# Mutating a minibinder against UPF0473 protein CLI_2624

The target was UPF0473 protein CLI_2624 from *Clostridium botulinum*.

Target sequence: MDNNVDTITLTDEEGKETEFEVITKLDIEDKEYVVVVPKNEEVDEAIALRIDNNDNGEEVLVPVEEDEEFNMVAEAYELLFSEE

Starting binder sequence: MSEKELFNLAKKLFEELLKIYNNDPEKARKVLRFIAKKNVKSKQERKDAAIFKFILKMLYKLAKRQQ

Folding the sequences together gives this model.
Amino acid sequence: MDNNVDTITLTDEEGKETEFEVITKLDIEDKEYVVVVPKNEEVDEAIALRIDNNDNGEEVLVPVEEDEEFNMVAEAYELLFSEE
Amino acid sequence: MSEKELFNLAKKLFEELLKIYNNDPEKARKVLRFIAKKNVKSKQERKDAAIFKFILKMLYKLAKRQQ
């Protein structure tokens, strides 16, 4: 697994790899999030991911799917770009 | 377009469409997603559209939360 900060690769259950470009990093209450954009044409919307650490200290990326957590990410994202 | 430019554009358009559609965030998002999808002709425009659609999702969620 390649954990390059500027580009990441996610693999689905069928072994299909999709590359993503990291466009934004957010720090919220001791948690780190990234917003990533797919590099292929099959995925046409950016995704919010949370950076977790497994028991081996390795970073893993977990999609933000819960509404409350996504709203928290959305508020931080809006604050980052609209402080005027 | 930069991410900041995309965010500011999406926010401005979303807020204007809310005014037009009686503060209906679902309608505003649907219209803007349609426009973004229709005009994608290059790799850069695809990236911009993907970011734009994500920003619309955020604006939609924030608007719904306030209703």
């Amino acid at each position: 697994m390649d954990n390059n900060v500027d580009t990441i690769t996610l693999t689905d259950e069928e072994g299909k790899e999709t590359e993503f470009e990291v466009i934004t990093k957010l720090d919220i209450e001791d948690k780190e999030y990234v917003v990533v954009v797919p590099k292929n044409e099959e995925v046409d919307e950016a995704i919010a991911l949370r950076i977790d650490n497994n028991d081996n200290g390795e970073e893993v990326l977990v999609p933000v799917e819960e509404d409350e957590e996504f709203n928290m990410v959305a508020e931080a994202y809006e604050l980052l770009f609209s402080e005027e | 377009m930069s991410e900041k430019e995309l965010f500011n554009l999406a926010k401005k358009l979303f807020e204007e469409l809310l005014k037009i559609y009686n503060n209906d965030p679902e309608k505003a998002r649907k219209v803007l997603r349609f426009i973004a999808k229709k005009n994608v002709k290059s790799k850069q425009e695809r990236k911009d559209a993907a970011i734009f659609k994500f920003i619309l999702k955020m604006l939609y969620k924030l608007a719904k939360r306030q209703q």

Every structure and binding outcome below came from prediction, not measurement.

## 1. K4N/F54I

Binder Lys4 rested against target Phe81, while binder Phe54 lay among target Val35, Ala46, Ile47, Ala48, Phe70 and Tyr77. When modeled, K4N/F54I appeared to impair binding severely, and the starting design remained the incumbent.

No reliable pose emerged. Isoleucine probably could not fill the broad hydrophobic site of the ring, although neither mutation was tested alone.

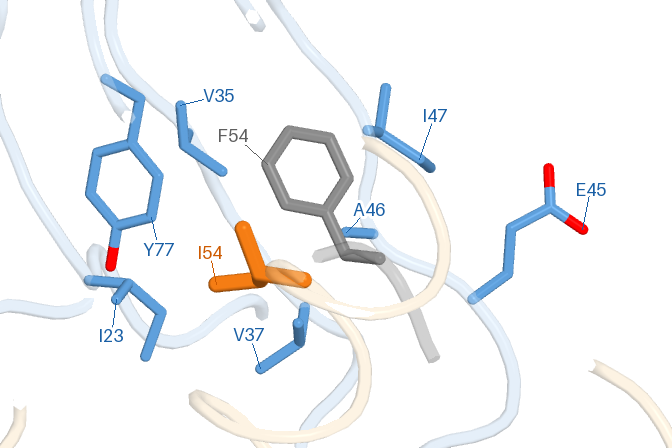
F54I near target Val35, Ala46 and Tyr77, with the old side chain gray, the new one orange and target residues blue. The close-ups each come from a single predicted structure, whose polar contacts are dashed; the text counts only contacts that most of the models share.

## 2. A50N/I51K

Binder Ala50 touched target Glu45 and shared a backbone hydrogen bond with target Ala46; binder Ile51 covered target Ile23 and Val37. The takeaway for A50N/I51K was that predicted binding deteriorated.

Asn50 met target Ile23 and Val37 without the backbone bond, and Lys51 reached only Ile23. Polar groups likely suited these greasy strand residues poorly.

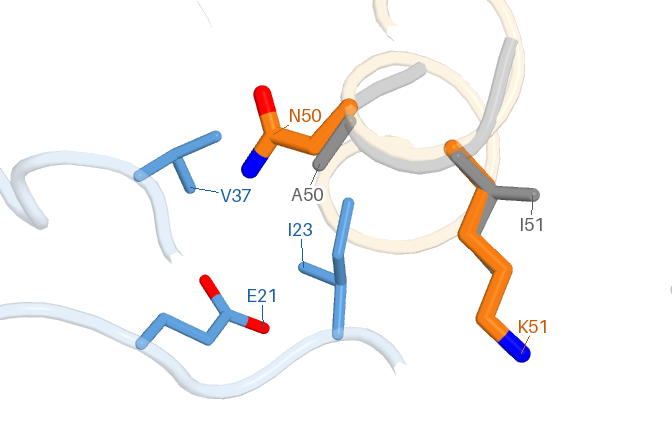
A50N/I51K near target Glu21, Ile23 and Val37, with the old binder laid onto the new pose.

## 3. K57M/M58W

On the binder's third helix, Lys57 touched target Phe70, and Met58 lay against target Phe70, Ala74 and Tyr77. When introduced, K57M/M58W impaired predicted binding.

Met57 kept its partner, but Trp58 faced target Asn71, Ala74, Glu75 and Glu78. Distant binder Glu3 lost its hydrogen bonds, suggesting that the bulky ring displaced the binder.

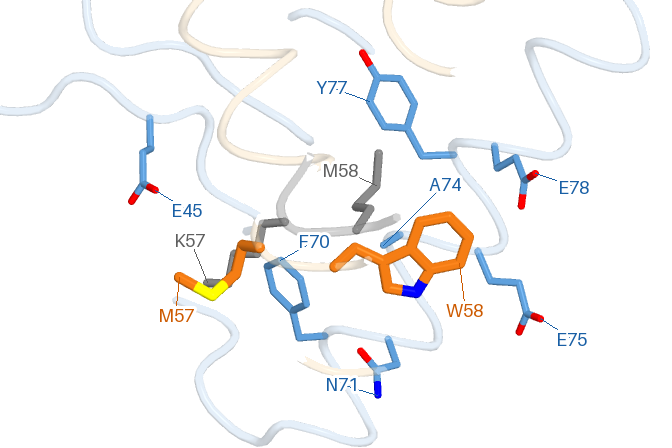
K57M/M58W beside target Phe70, Ala74, Tyr77 and Glu78.

## 4. K4N/F7Y

On the binder's first helix, Lys4 and Phe7 shared target Phe81, with Phe7 also meeting target Tyr77 and Glu78. The computed binding verdict on K4N/F7Y was about steady, so the incumbent stayed.

Both replacements kept those contacts, though binder Lys11 lost its salt bridge to target Glu78. Tyrosine presumably preserved the aromatic packing, and tolerance of Asn4 pointed to F54I as the problem in design 1.

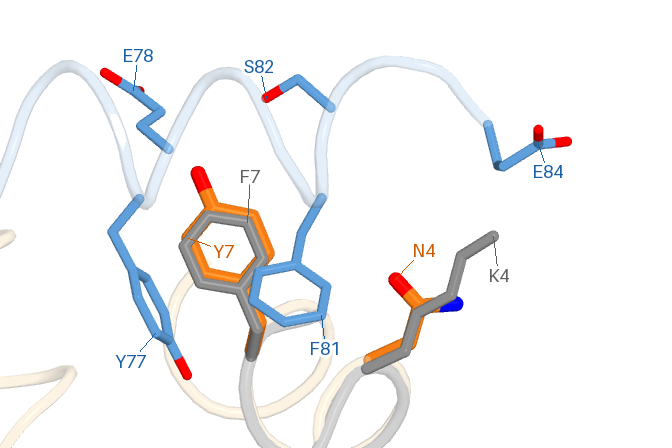
K4N/F7Y beside target Tyr77, Glu78 and Phe81.

## 5. K4R/K57R

Binder Lys4 and Lys57 leaned on target Phe81 and Phe70, respectively. Relative to the incumbent, predicted binding improved with K4R/K57R, and both mutations were carried forward.

Arg4 added a hydrogen bond to the backbone of target Phe81 and a salt bridge to target Glu84, while Arg57 stayed on Phe70. Arginine's reach and extra hydrogen-bond donors may have helped, but the credit belonged to the pair.

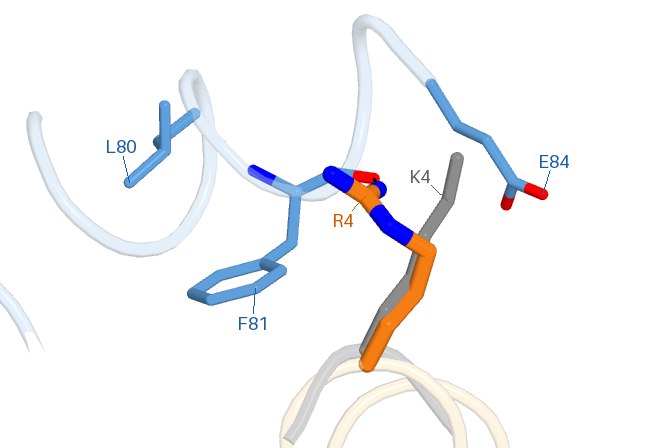
K4R near target Leu80, Phe81 and Glu84.

## 6. R4K/I51A

Binder Arg4 engaged target Phe81 and Glu84, and binder Ile51 covered target Ile23 and Val37. In the model, R4K/I51A appeared to impair binding.

Lys4 touched target Phe81 and Glu83 without arginine's polar bonds, while Ala51 only grazed target Ile23 and Ala46. Either those lost bonds or the thinner hydrophobic packing could have been responsible.

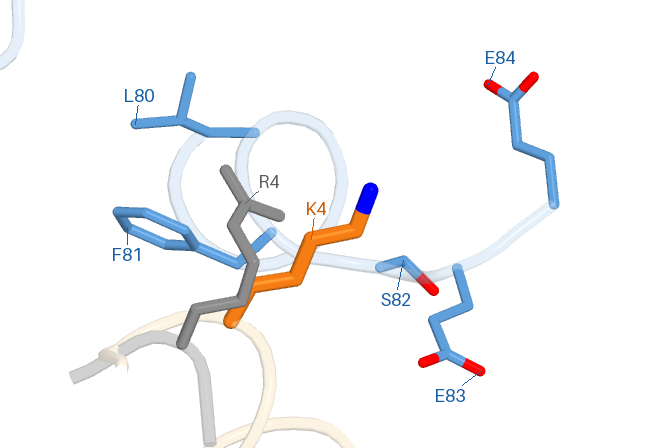
R4K near target Phe81, Glu83 and Glu84.

## 7. A50I/L62F/R65N

Binder Ala50 bonded to the backbone of target Ala46. Further along, binder Leu62 touched target Ala74, Glu75 and Glu78, and binder Arg65 met target Asn71 and paired with Glu75. For A50I/L62F/R65N, the takeaway was weaker predicted binding.

Ile50 touched more of the target but lost the backbone bond, Phe62 kept the same partners, and Asn65 lost the salt bridge. A larger residue at position 50 may have held the backbones apart.

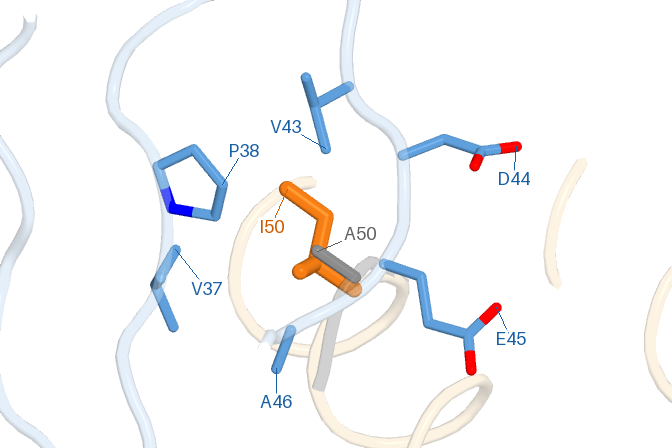
A50I near target Val37, Asp44, Glu45 and Ala46.

## 8. K47H/I51L

Binder Lys47 formed a salt bridge with target Glu21, beside binder Ile51 on target Ile23 and Val37. Introducing K47H/I51L slightly impaired predicted binding.

His47 traded the bridge for contact with target Val37, and Leu51 retained only Ile23. A mostly neutral histidine and a differently branched side chain plausibly fitted these strands less well.

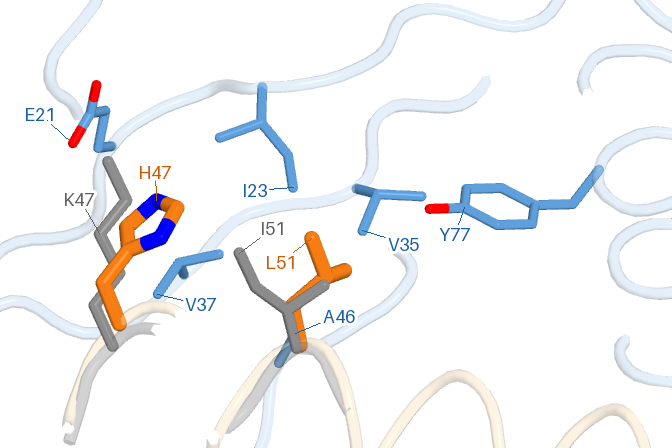
K47H/I51L facing target Glu21, Ile23 and Val37.

## 9. R4V/M58F

Binder Arg4 held target Phe81 and Glu84, while binder Met58 sat against target Phe70, Ala74 and Tyr77. The verdict on R4V/M58F was that computed binding worsened greatly.

The binder could not be placed with confidence, leaving no contacts to interpret. Together with design 3, this suggested that position 58 lacked room for a ring.

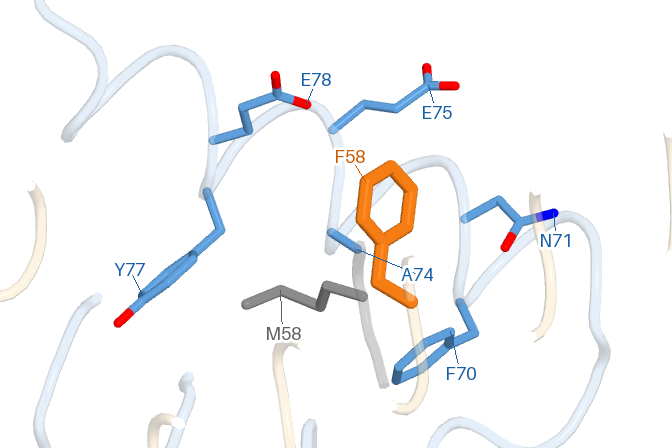
M58F beside target Phe70, Ala74 and Tyr77.

## 10. F7R/L62K

Binder Phe7 lay on target Tyr77, Glu78 and Phe81, and binder Leu62 on target Ala74, Glu75 and Glu78. Against the incumbent, predicted binding deteriorated slightly with F7R/L62K.

Arg7 formed a salt bridge with target Glu78, while Lys62 found no lasting partner. Attraction to this acidic helix perhaps repaid only part of the lost packing.

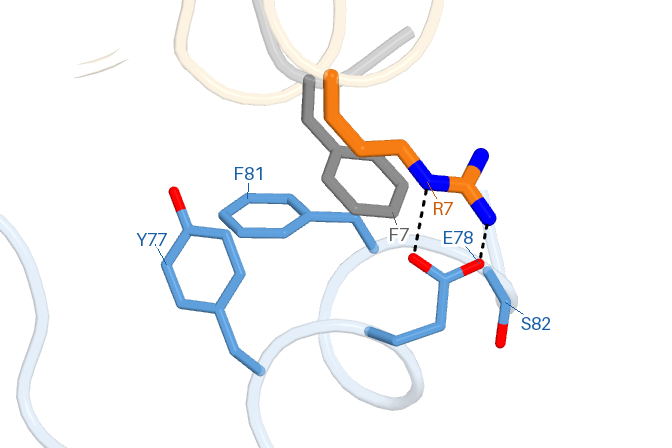
F7R near target Tyr77, Glu78 and Phe81.

## 11. R29K/F54I/M58H

Binder Arg29, on the second helix, grazed target Glu45, whereas binder Phe54 and Met58 both pressed against target Phe70 and Tyr77. As modeled, R29K/F54I/M58H appeared to impair binding severely.

The prediction yielded no trustworthy arrangement. Disturbing both central hydrophobic residues seemed a likelier cause than the conservative change at the edge.

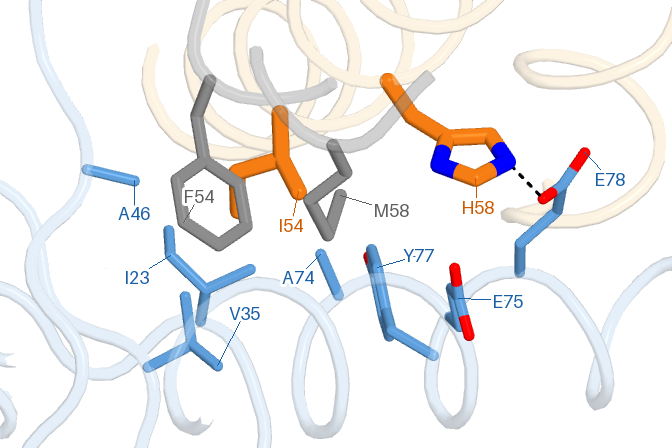
F54I and M58H near target Val35, Ala46, Ala74 and Tyr77.

## 12. M58V/R65A

Binder Met58 contacted target Phe70, Ala74 and Tyr77, and binder Arg65 bridged to target Glu75. The takeaway for M58V/R65A was improved predicted binding, and this design became the incumbent.

Val58 kept methionine's partners, while Ala65 made no consistent contact. Compact side chains may have let the helices settle together, but the contacts alone did not explain the gain.

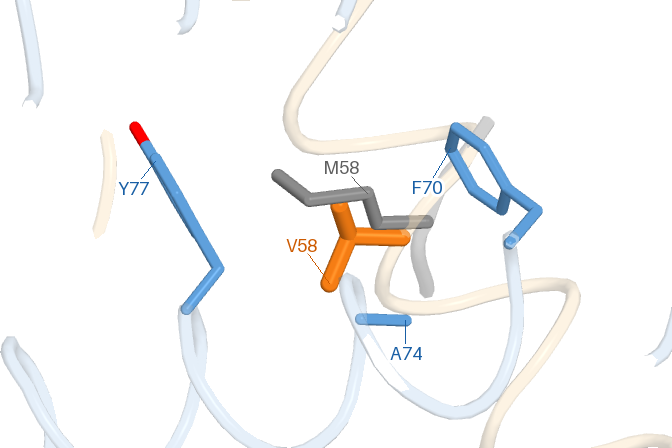
M58V facing target Phe70, Ala74 and Tyr77.

## 13. R4V/L62K

Binder Arg4 now bonded to the backbone of target Leu80 and Phe81; binder Leu62 still touched target Ala74, Glu75 and Glu78. Once introduced, R4V/L62K had little effect on predicted binding and was not kept.

Val4 rested on target Phe81, and Lys62 formed a salt bridge with target Glu78. New charge pairs, here and on the binder's second helix, possibly offset the losses. Tolerance of Val4 also implicated M58F in design 9.

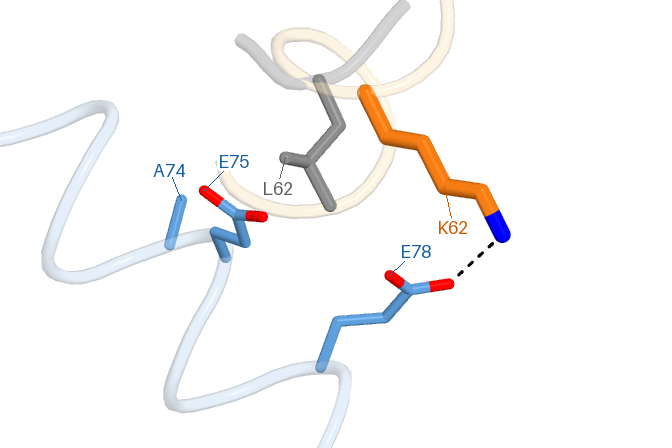
L62K beside target Ala74, Glu75 and Glu78.

## 14. R57Y/V58M

Binder Arg57 and Val58 shared target Phe70, with Val58 also touching target Ala74 and Tyr77. For R57Y/V58M, the verdict was worse predicted binding.

Both new residues kept those partners, so the contacts offered little explanation. Removing a positive charge near an acidic surface was one possible cause, and lengthening residue 58 was another.

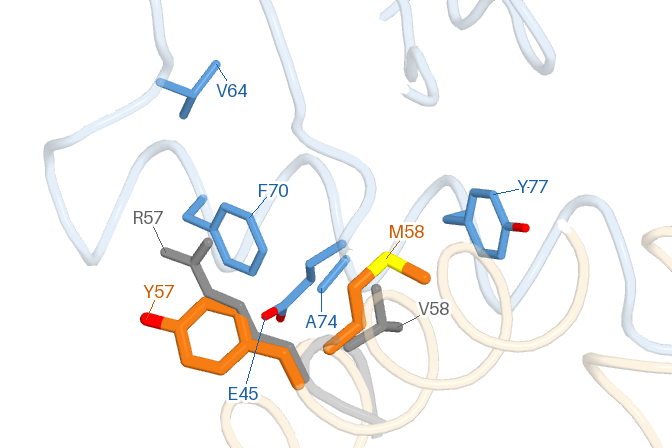
R57Y/V58M near target Glu45, Phe70, Ala74 and Tyr77.

## 15. K53N/V58M

Binder Lys53 paired with target Asp44 and touched Glu45, while binder Val58 sat on target Phe70, Ala74 and Tyr77. With K53N/V58M, computed binding persisted about unchanged, and the incumbent stood.

Asn53 exchanged the salt bridge for a hydrogen bond to the backbone of target Asp44, and Met58 kept valine's contacts. Methionine thus seemed acceptable, shifting suspicion in design 14 toward R57Y.

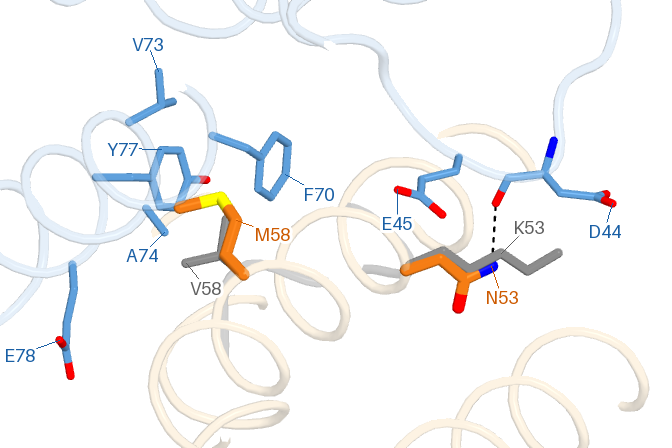
K53N/V58M near target Asp44, Glu45, Phe70 and Tyr77.

## 16. R4K/R57K

Binder Arg4 bonded to the backbone of target Leu80 and Phe81, and binder Arg57 touched target Phe70. Modeling R4K/R57K appeared to leave binding essentially unaffected, so the arginines stayed.

Lys4 bonded to the backbone of target Glu83 and paired with Glu84, while Lys57 remained on target Phe70. Reversing design 5 cost little here, suggesting that its benefit depended on the surrounding sequence.

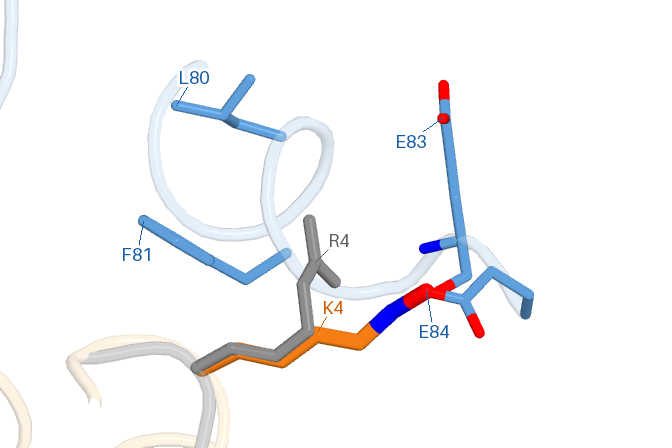
R4K beside target Leu80, Phe81, Glu83 and Glu84.

## 17. R29Y/R46K/K53I

Binder Arg29, Arg46 and Lys53 faced an acidic target loop, respectively grazing Glu45, touching Glu41 and pairing with Asp44. The takeaway for R29Y/R46K/K53I was stronger predicted binding, and all three mutations entered the incumbent.

Tyr29 still only brushed target Glu45, Lys46 bridged to target Glu42, and Ile53 lay against Glu45. Binder Lys37 took over the bridge to target Asp44. The rearranged charge pairs may have suited the loop better, though no single mutation could be credited.

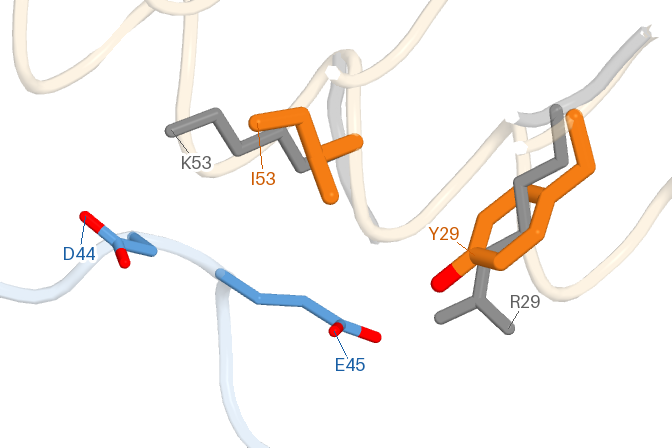
R29Y and K53I near target Asp44 and Glu45.

## 18. I53K/R57Y

Binder Ile53 touched target Glu45, and binder Arg57 now formed a salt bridge with that glutamate while resting on target Phe70. In this binder, I53K/R57Y impaired predicted binding.

Lys53 regained target Asp44, but binder Lys37 lost it, and Tyr57 kept only target Phe70. As in design 14, losing the positive charge at position 57 was a plausible cause.

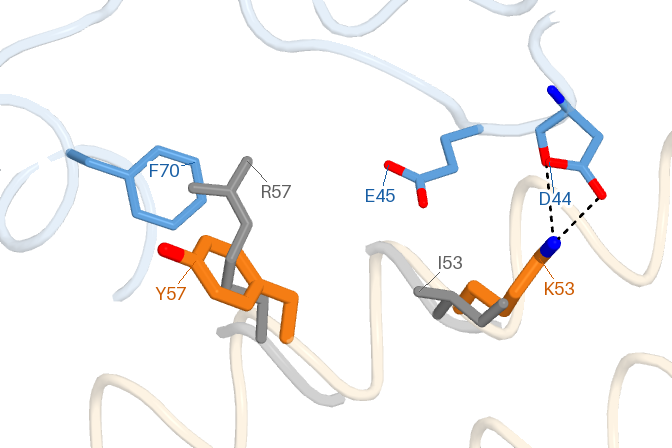
I53K/R57Y near target Asp44, Glu45 and Phe70.

## 19. K43D/K46Y/V58F

Binder Lys43 bonded to the backbone of target Lys39, binder Lys46 paired with target Glu42, and binder Val58 met target Phe70, Ala74 and Tyr77. Relative to the incumbent, predicted binding deteriorated sharply with K43D/K46Y/V58F.

Asp43 had no stable partner, and Tyr46 replaced the salt bridge with loop packing and backbone hydrogen bonds. Phe58 faced target Ala74, Glu75 and Glu78, while binder Glu3 lost its hydrogen bonds, echoing design 3. Crowding and reduced positive charge probably both contributed.

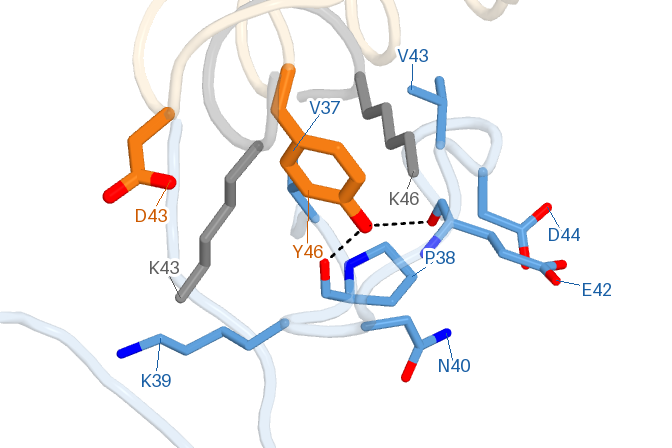
K43D and K46Y near target Pro38, Lys39, Glu42 and Val43.

## The final design

Design 17 was the overall best, with far better predicted binding than the start and a confidently modeled interface. It carried K4R/R29Y/R46K/K53I/K57R/M58V/R65A.

Final binder sequence: MSERELFNLAKKLFEELLKIYNNDPEKAYKVLRFIAKKNVKSKQEKKDAAIFIFILRVLYKLAKAQQ

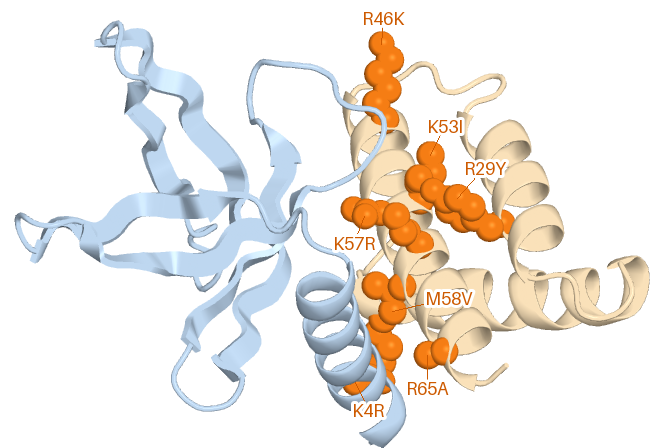
The whole final complex, with the target pale blue, the binder pale orange and side chains that differ from the start as orange spheres.

## What this target wants from a binder

The predictions favored a hydrophobic center on the binder's third helix: Phe54 against target Val35, Ala46, Phe70 and Tyr77, Ile51 on target Ile23, and valine or methionine at position 58. A small Ala50 preserved the backbone bond to target Ala46. On the binder's first helix, an aromatic residue at position 7 suited target Tyr77 and Phe81, while position 4 tolerated variety. Binder Glu3 hydrogen-bonded to target Thr24 and Tyr77, but was never mutated.

Around that center, the predictions favored positive charge, with binder Lys11, Lys37, Lys46, Lys47, Arg57 and Lys61 meeting target Glu78, Asp44, Glu42, Glu21, Glu45 and Asp67, respectively. Salt bridges from binder positions 53 and 65 appeared dispensable.

Because mutations always came in groups, rules for single positions remained inferences. The predictions argued against rings at binder position 58, isoleucine at 54, larger residues at 50, small or charged residues at 51, and uncharged residues at 57.